# Nanobody variants against the enamine deaminase RidA

The target was the enamine deaminase RidA from Alphaproteobacteria: MSRKQVFGSSHVPLSPAVRAGDFVFVSGQVPVRADGTVVDGGIEPQTRQVLENVKAALALAGATMDDVVKTTVWIEDARDFGGMNKVYGSVFAKEPPARTTVESRLMIDIKVEIEAVAYAPVK

The starting nanobody, numbered sequentially along its chain, was: QLQLVESGGGLVQAGGSLRLSCTASGSADLLGWFRQGPGKEREFVAVINYVMGSIYYVDSVKGRFTISRDNAKNTLYLQMNSLKSEDTAVYYCAAKEYYYKPSYDYWGKGTRVTVSS

This is the structural model for those sequences.
Amino acid sequence: MSRKQVFGSSHVPLSPAVRAGDFVFVSGQVPVRADGTVVDGGIEPQTRQVLENVKAALALAGATMDDVVKTTVWIEDARDFGGMNKVYGSVFAKEPPARTTVESRLMIDIKVEIEAVAYAPVK
Amino acid sequence: QLQLVESGGGLVQAGGSLRLSCTASGSADLLGWFRQGPGKEREFVAVINYVMGSIYYVDSVKGRFTISRDNAKNTLYLQMNSLKSEDTAVYYCAAKEYYYKPSYDYWGKGTRVTVSS
């Protein structure tokens, strides 16, 4: 029995989601639409798309947003904290996960990236 | 440097079918099809997202076009059924090497599809 299950793939060395026992780890998600383009319009639409992408990655491994116990949020400009937090709070309204939020340069020209860890026991 | 070569374009009657091919020289996180009709902007048609294992189509082709791949040949296909005059365009294969990039990095030269009534 495998101790690690990988979901999705990439030509770079990362997996969109990894299940290890009851925990699901989601690689950092960026504000890219289903058609492959980056969302315009600033921090709020970008945060919304990132959280939809986190939800999609969790679903690969059978987990939901309600299962999330930890997030890490990188924002390019700390002045966007309020706008990010507004959208984030609408998604994680009840029993929000533990969170780290940092200001950082990101690998591409975007305003936000979010990774997640979920606790989702297999029944 | 990733290279993309399209083939399979041509003249076809409305209601007909055509299959486009795109051979890629390497790997990319997204491979897809765009098209540019006469006097129009280039528009998205369909994509395979290899990162998430998902497929997405623009609404105007949904149910008529099917995107697929042959991993052994590193070839992307677009099966176009129930073709309409509005589908007349130059079709481009496009690749986004890394999912995180803001735009598609690599483009083929295009293959022309003409749908006659």

All structures and binding outcomes described here were computed, not measured.

Step 1. The swap P102L changed a proline in the binder's CDR3 loop that rested against target I108. Predicted binding was about the same, and the starting design remained the current lead. The leucine lay against target V38 instead, while binder V47 picked up a contact with target D35. One hydrophobic contact had apparently been traded for another of similar worth.

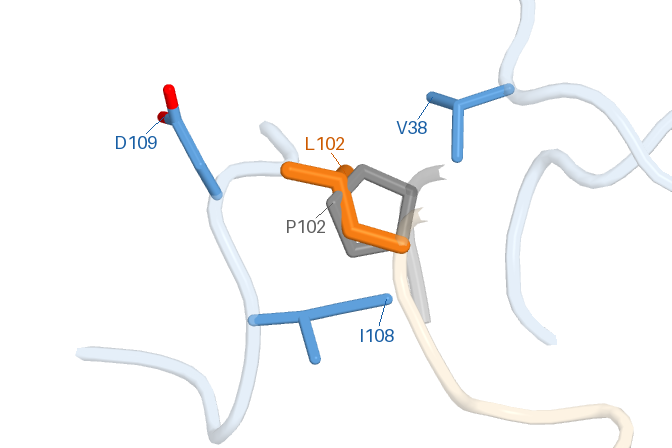
P102L is shown with target V38, I108 and D109, with the old side chain gray, the new one orange and the target's residues blue. Only one of the repeated predictions is pictured each time, with dashes for its possible hydrogen bonds; only those that persist from model to model count as bonds in the text.

Step 2. In CDR2, V51L lengthened a valine that touched target S10 and P16 and shared a backbone hydrogen bond with S9. The model rated the variant about equally likely to bind, so it was not kept. Leucine reproduced those contacts, which suggested that its extra carbon reached nothing useful.

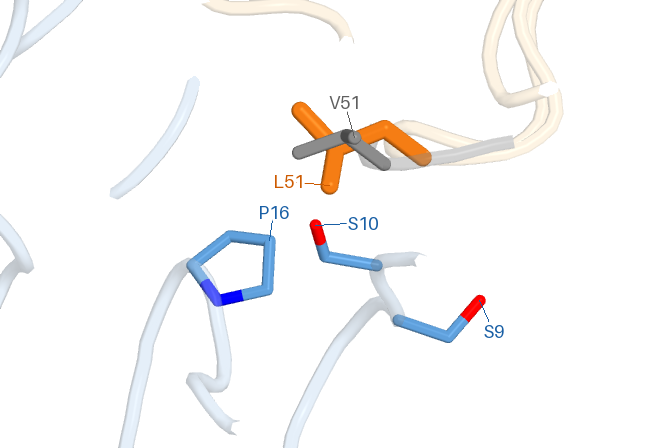
V51L is shown beside target S9, S10 and P16.

Step 3. K96T replaced a CDR3 lysine that donated a hydrogen bond to the backbone of target G36. By the model, this variant was far less likely to bind, and it was dropped. It could not be placed reliably on the target. Threonine was probably too short to reach the backbone as the lysine's long, flexible side chain had.

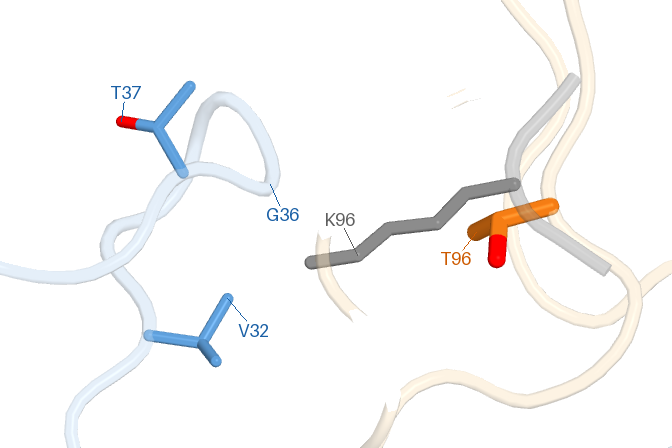
K96T appears with target V32, G36 and T37.

Step 4. L30F put an aromatic ring in CDR1, where leucine only grazed target G36. Predicted binding was stronger, and the variant became the current lead. F30 settled against G36, plausibly because glycine leaves the backbone exposed to a flat ring. Elsewhere, binder S27 gained a hydrogen bond to target H11 as binder D29 lost one. Binder K96 and Y99 gained packing against target G36 and V12, respectively, while binder M52 drew away from target A56 and L60.

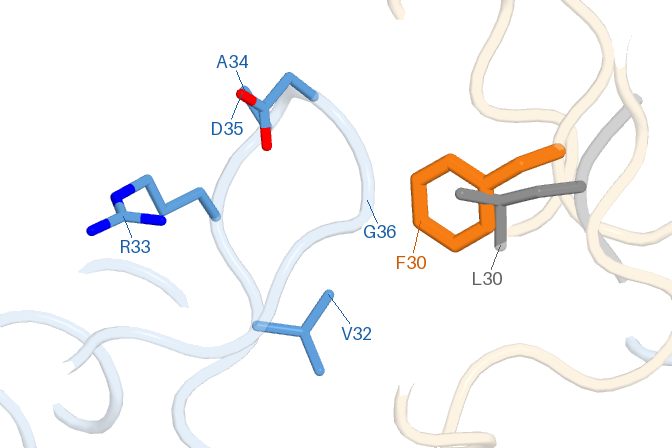
L30F is drawn with the target loop from V32 to G36.

Step 5. Y99H exchanged a CDR3 tyrosine that lay among target V12, L14 and V30. The result was a poorer predicted binder and was set aside. Histidine kept the L14 contact and hydrogen-bonded to target S10, but it lost both valines, and several other contacts shifted. The smaller, more polar ring seemed to cover this hydrophobic patch less well.

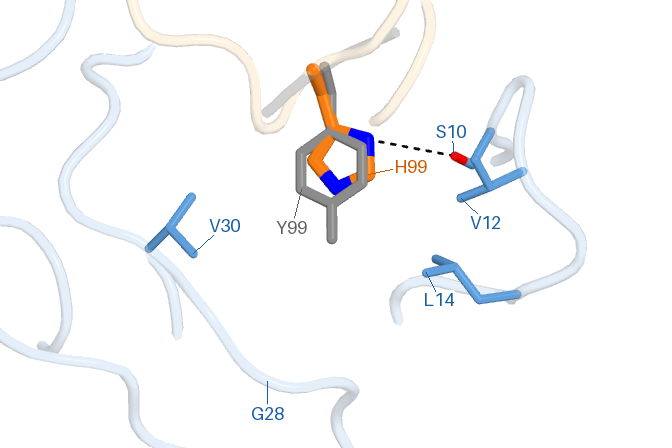
Y99H is shown among target S10, V12, L14, G28 and V30.

Step 6. Y104K altered a CDR3 tyrosine that hydrogen-bonded to the backbone of target D35 and leaned on D35 and G36. The swap was predicted to diminish binding sharply, so the current lead stood. No dependable binding geometry emerged. Lysine can pair with aspartate, but that possibility apparently did not make up for losing the ring and its hydroxyl.

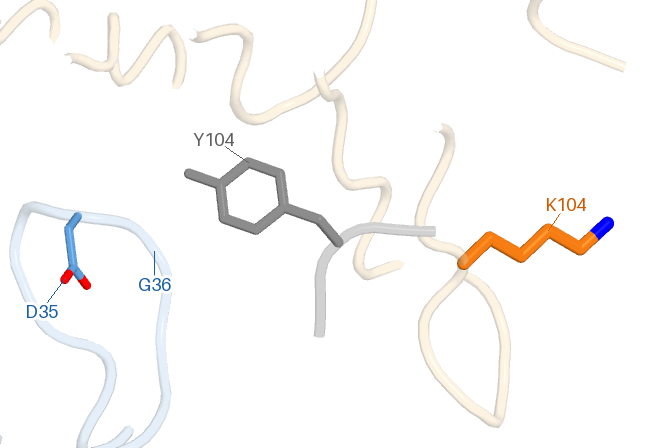
Y104K is laid onto the earlier design's pose beside target D35 and G36.

Step 7. Y104L put a hydrophobic side chain in place of the same tyrosine, next to target D35 and G36. This variant was far inferior by the score and was discarded. Its position on the target was uncertain, so no new contacts could be read. Hydrophobicity alone seemed insufficient, perhaps because leucine is neither flat nor able to donate a side-chain hydrogen bond.

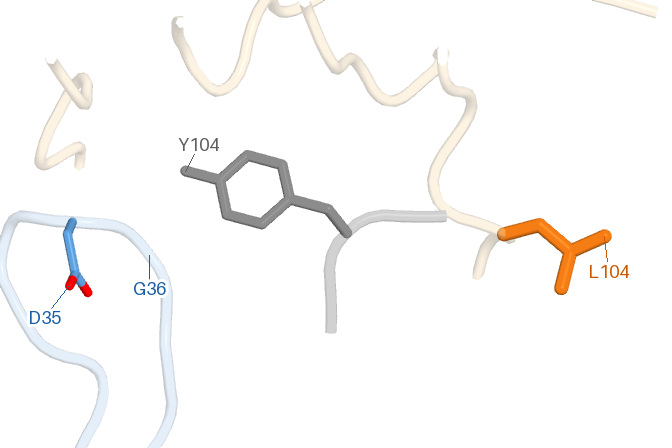
Y104L is overlaid on the earlier design's pose with target D35 and G36.

Step 8. Y104G removed the side chain that met target D35 and G36 altogether. Predicted binding was much weaker, and the tyrosine stayed. The model found no convincing placement. Glycine offered nothing in place of the tyrosine's contacts and may also have loosened CDR3.

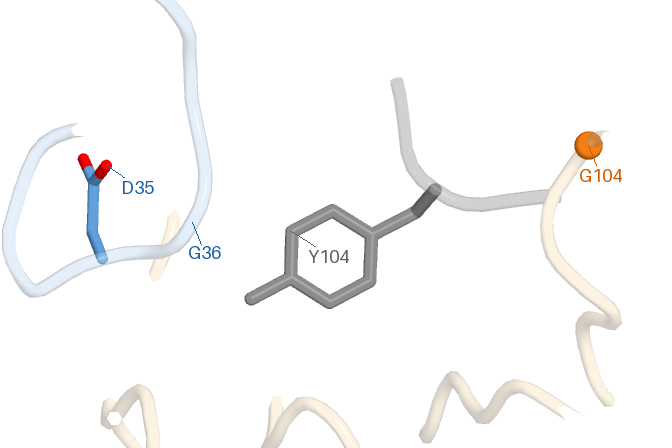
Y104G is superimposed on the earlier design's pose near target D35 and G36.

Step 9. V51Y enlarged the CDR2 valine, which in the current lead touched target S10 and held its backbone hydrogen bond to S9. The swap was predicted to boost binding, making L30F+V51Y the current lead. Tyrosine preserved both interactions, reached target P16 and hydrogen-bonded to target Q29. Binder M52 moved from target P16 to N53 and A56, and binder E97 met target H11. Since leucine had made little difference here, the gain plausibly came from tyrosine's longer reach and polar tip.

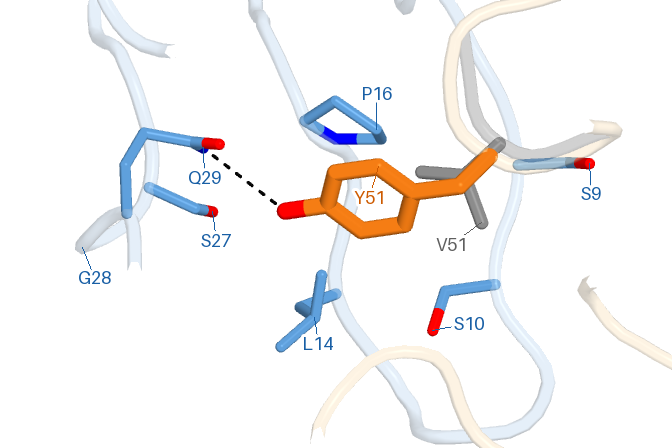
V51Y is shown with target S9, S10, L14, P16 and S27 through Q29.

Step 10. M52H changed the neighbouring methionine, which lay along the helical target residues N53, A56 and A57. The two designs were about level by the score, and methionine was retained. Histidine covered the same residues and added a hydrogen bond to target Q29. Gains and losses elsewhere, including binder Y100 parting from target V12 and I108, may have left no net benefit.

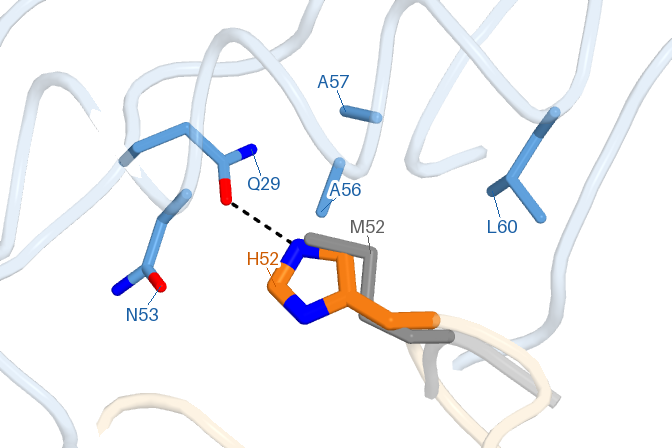
M52H appears with target Q29, N53, A56, A57 and L60.

Step 11. Y100F took the hydroxyl off a CDR3 tyrosine that contacted target V12 and I108. Predicted binding hardly changed, and the swap was not carried forward. Phenylalanine touched the same residues, so the hydroxyl appeared to contribute little.

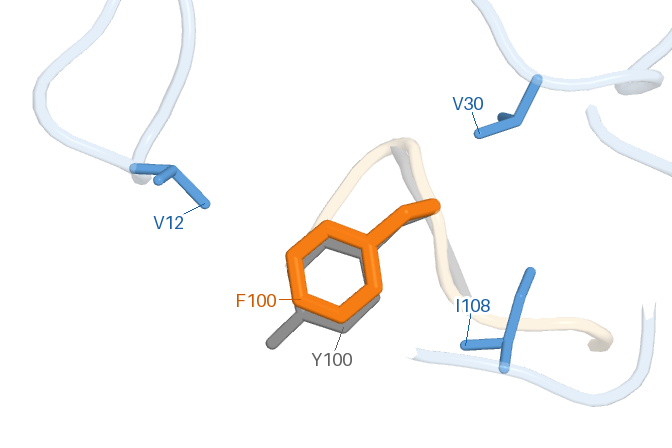
Y100F is drawn beside target V12, V30 and I108.

Step 12. D29L replaced a CDR1 aspartate that sat against target S10 and H11, hydrogen-bonding to S10 and to the backbone of H11. The variant was less likely to bind, by the model, and aspartate was kept. Leucine still touched both residues but made neither bond, and binder E97 lost its contact with target H11. This polar stretch seemed to need a hydrogen-bonding partner more than a side chain of similar size.

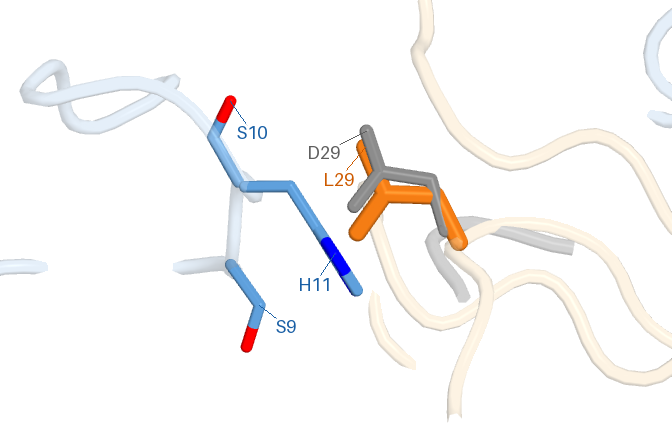
D29L is shown with target S9, S10 and H11.

Step 13. M52D introduced a negative charge where methionine covered target N53, A56 and A57. It proved a poorer predicted binder, leaving the current lead unchanged. Aspartate touched only target L60, and binder Y100 shifted from target V12 and I108 toward L14 and G28. As histidine had been tolerated, the likely trouble was a short, charged side chain facing a largely nonpolar helical surface.

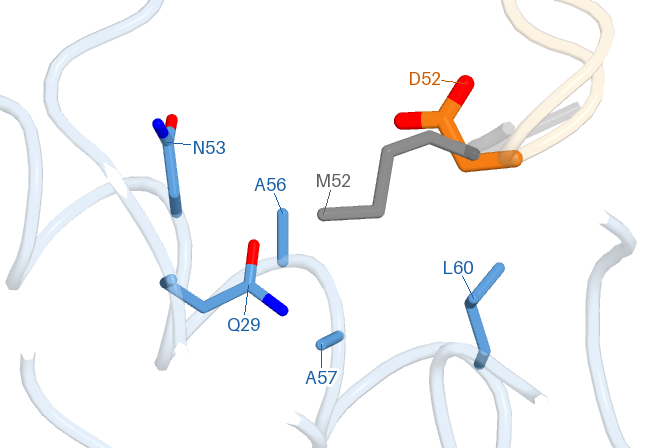
M52D is pictured with target Q29, N53, A56, A57 and L60.

Step 14. Y104N substituted a small amide for the tyrosine that bonded to the backbone of target D35 and rested on G36. Predicted binding fell steeply, and the swap was rejected. The modelled complex was too uncertain to interpret. Asparagine can donate a hydrogen bond, but it presumably lacked the reach and broad face of tyrosine.

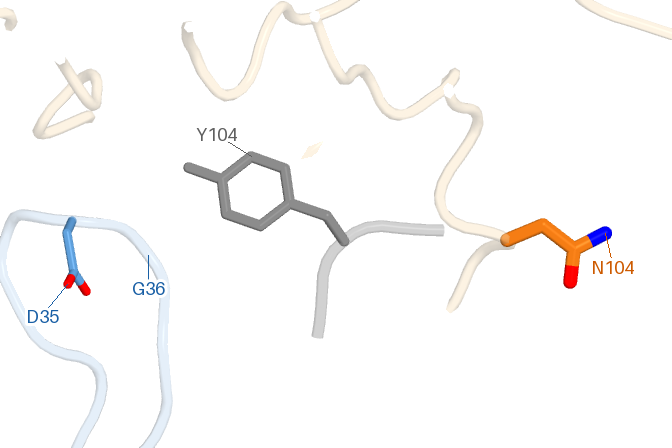
Y104N is laid over the earlier design's pose with target D35 and G36.

Step 15. Y100L put a branched aliphatic side chain where the ring touched target V12 and I108. This variant was superior by the score and became the current lead. Leucine nestled against target V30 and M107 instead, and it may have fitted that hydrophobic spot better than either aromatic residue. Binder N49 gained a hydrogen bond to the backbone of target A34, binder E97 gained one to target H11, and binder F30 reached target D35. Binder Y51 and Y98 lost contact with target S10 and H11, respectively.

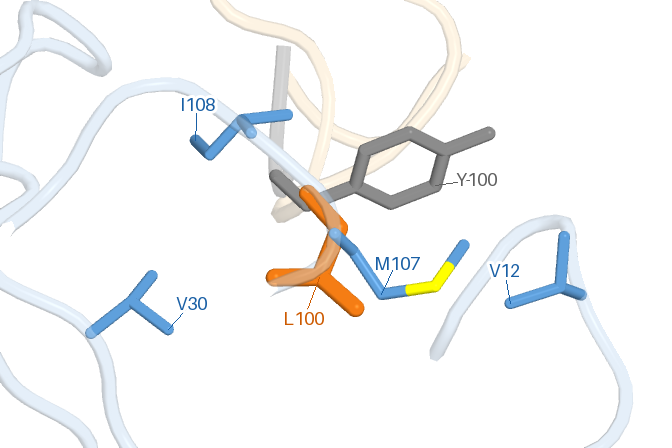
Y100L is shown among target V12, V30, M107 and I108.

Step 16. Y104G was applied to the new current lead, where the tyrosine still bonded to the backbone of target D35 and lay against G36. By the model, the variant was far less likely to bind, and it was not kept. Again no reliable placement was found, suggesting that the gains at positions 51 and 100 could not compensate for this tyrosine.

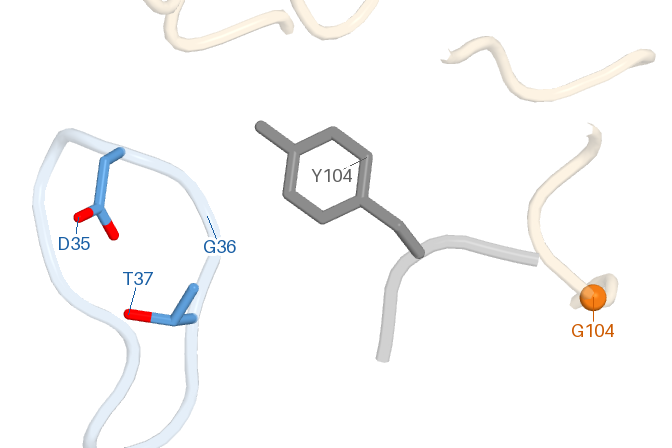
Y104G is overlaid on the earlier design's pose beside target D35, G36 and T37.

The best design in the series was L30F+V51Y+Y100L, a far better predicted binder than the start, with a confidently modelled interface: QLQLVESGGGLVQAGGSLRLSCTASGSADFLGWFRQGPGKEREFVAVINYYMGSIYYVDSVKGRFTISRDNAKNTLYLQMNSLKSEDTAVYYCAAKEYYLKPSYDYWGKGTRVTVSS

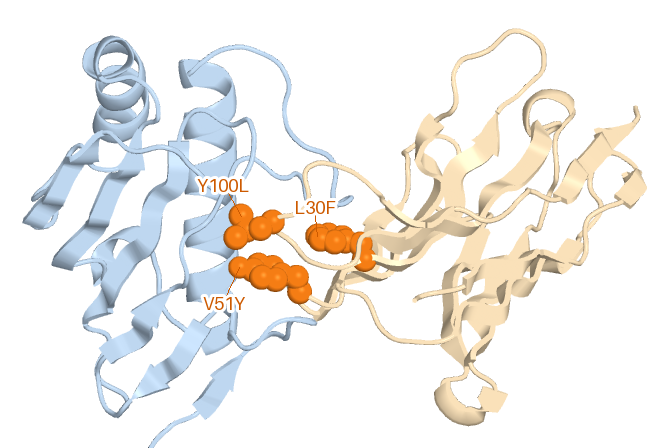
The whole final complex is shown with the target pale blue, the binder pale orange and the side chains that differ from the start as orange spheres.

Overall, the predictions favored a binder that held the target loop around D35 and G36 through hydrogen bonds to its backbone and through aromatic packing. Binder K96 and Y104 supplied the bonds, and every replacement tried at either position was heavily penalized. Phenylalanine at binder position 30 suited this loop better than leucine.

Along target S9 to H11, the predictions favored a hydrogen-bonding aspartate at binder position 29 and a tyrosine at 51, long enough to reach target Q29. Around target V30, they preferred tyrosine to histidine at binder position 99 and leucine to an aromatic ring at 100. Binder position 52 accepted methionine or histidine against the target helix, and 102 accepted proline or leucine. The changes to avoid, by the model, were shortening K96, replacing Y104, shrinking Y99 to histidine, making position 29 nonpolar and putting a short acidic side chain at 52.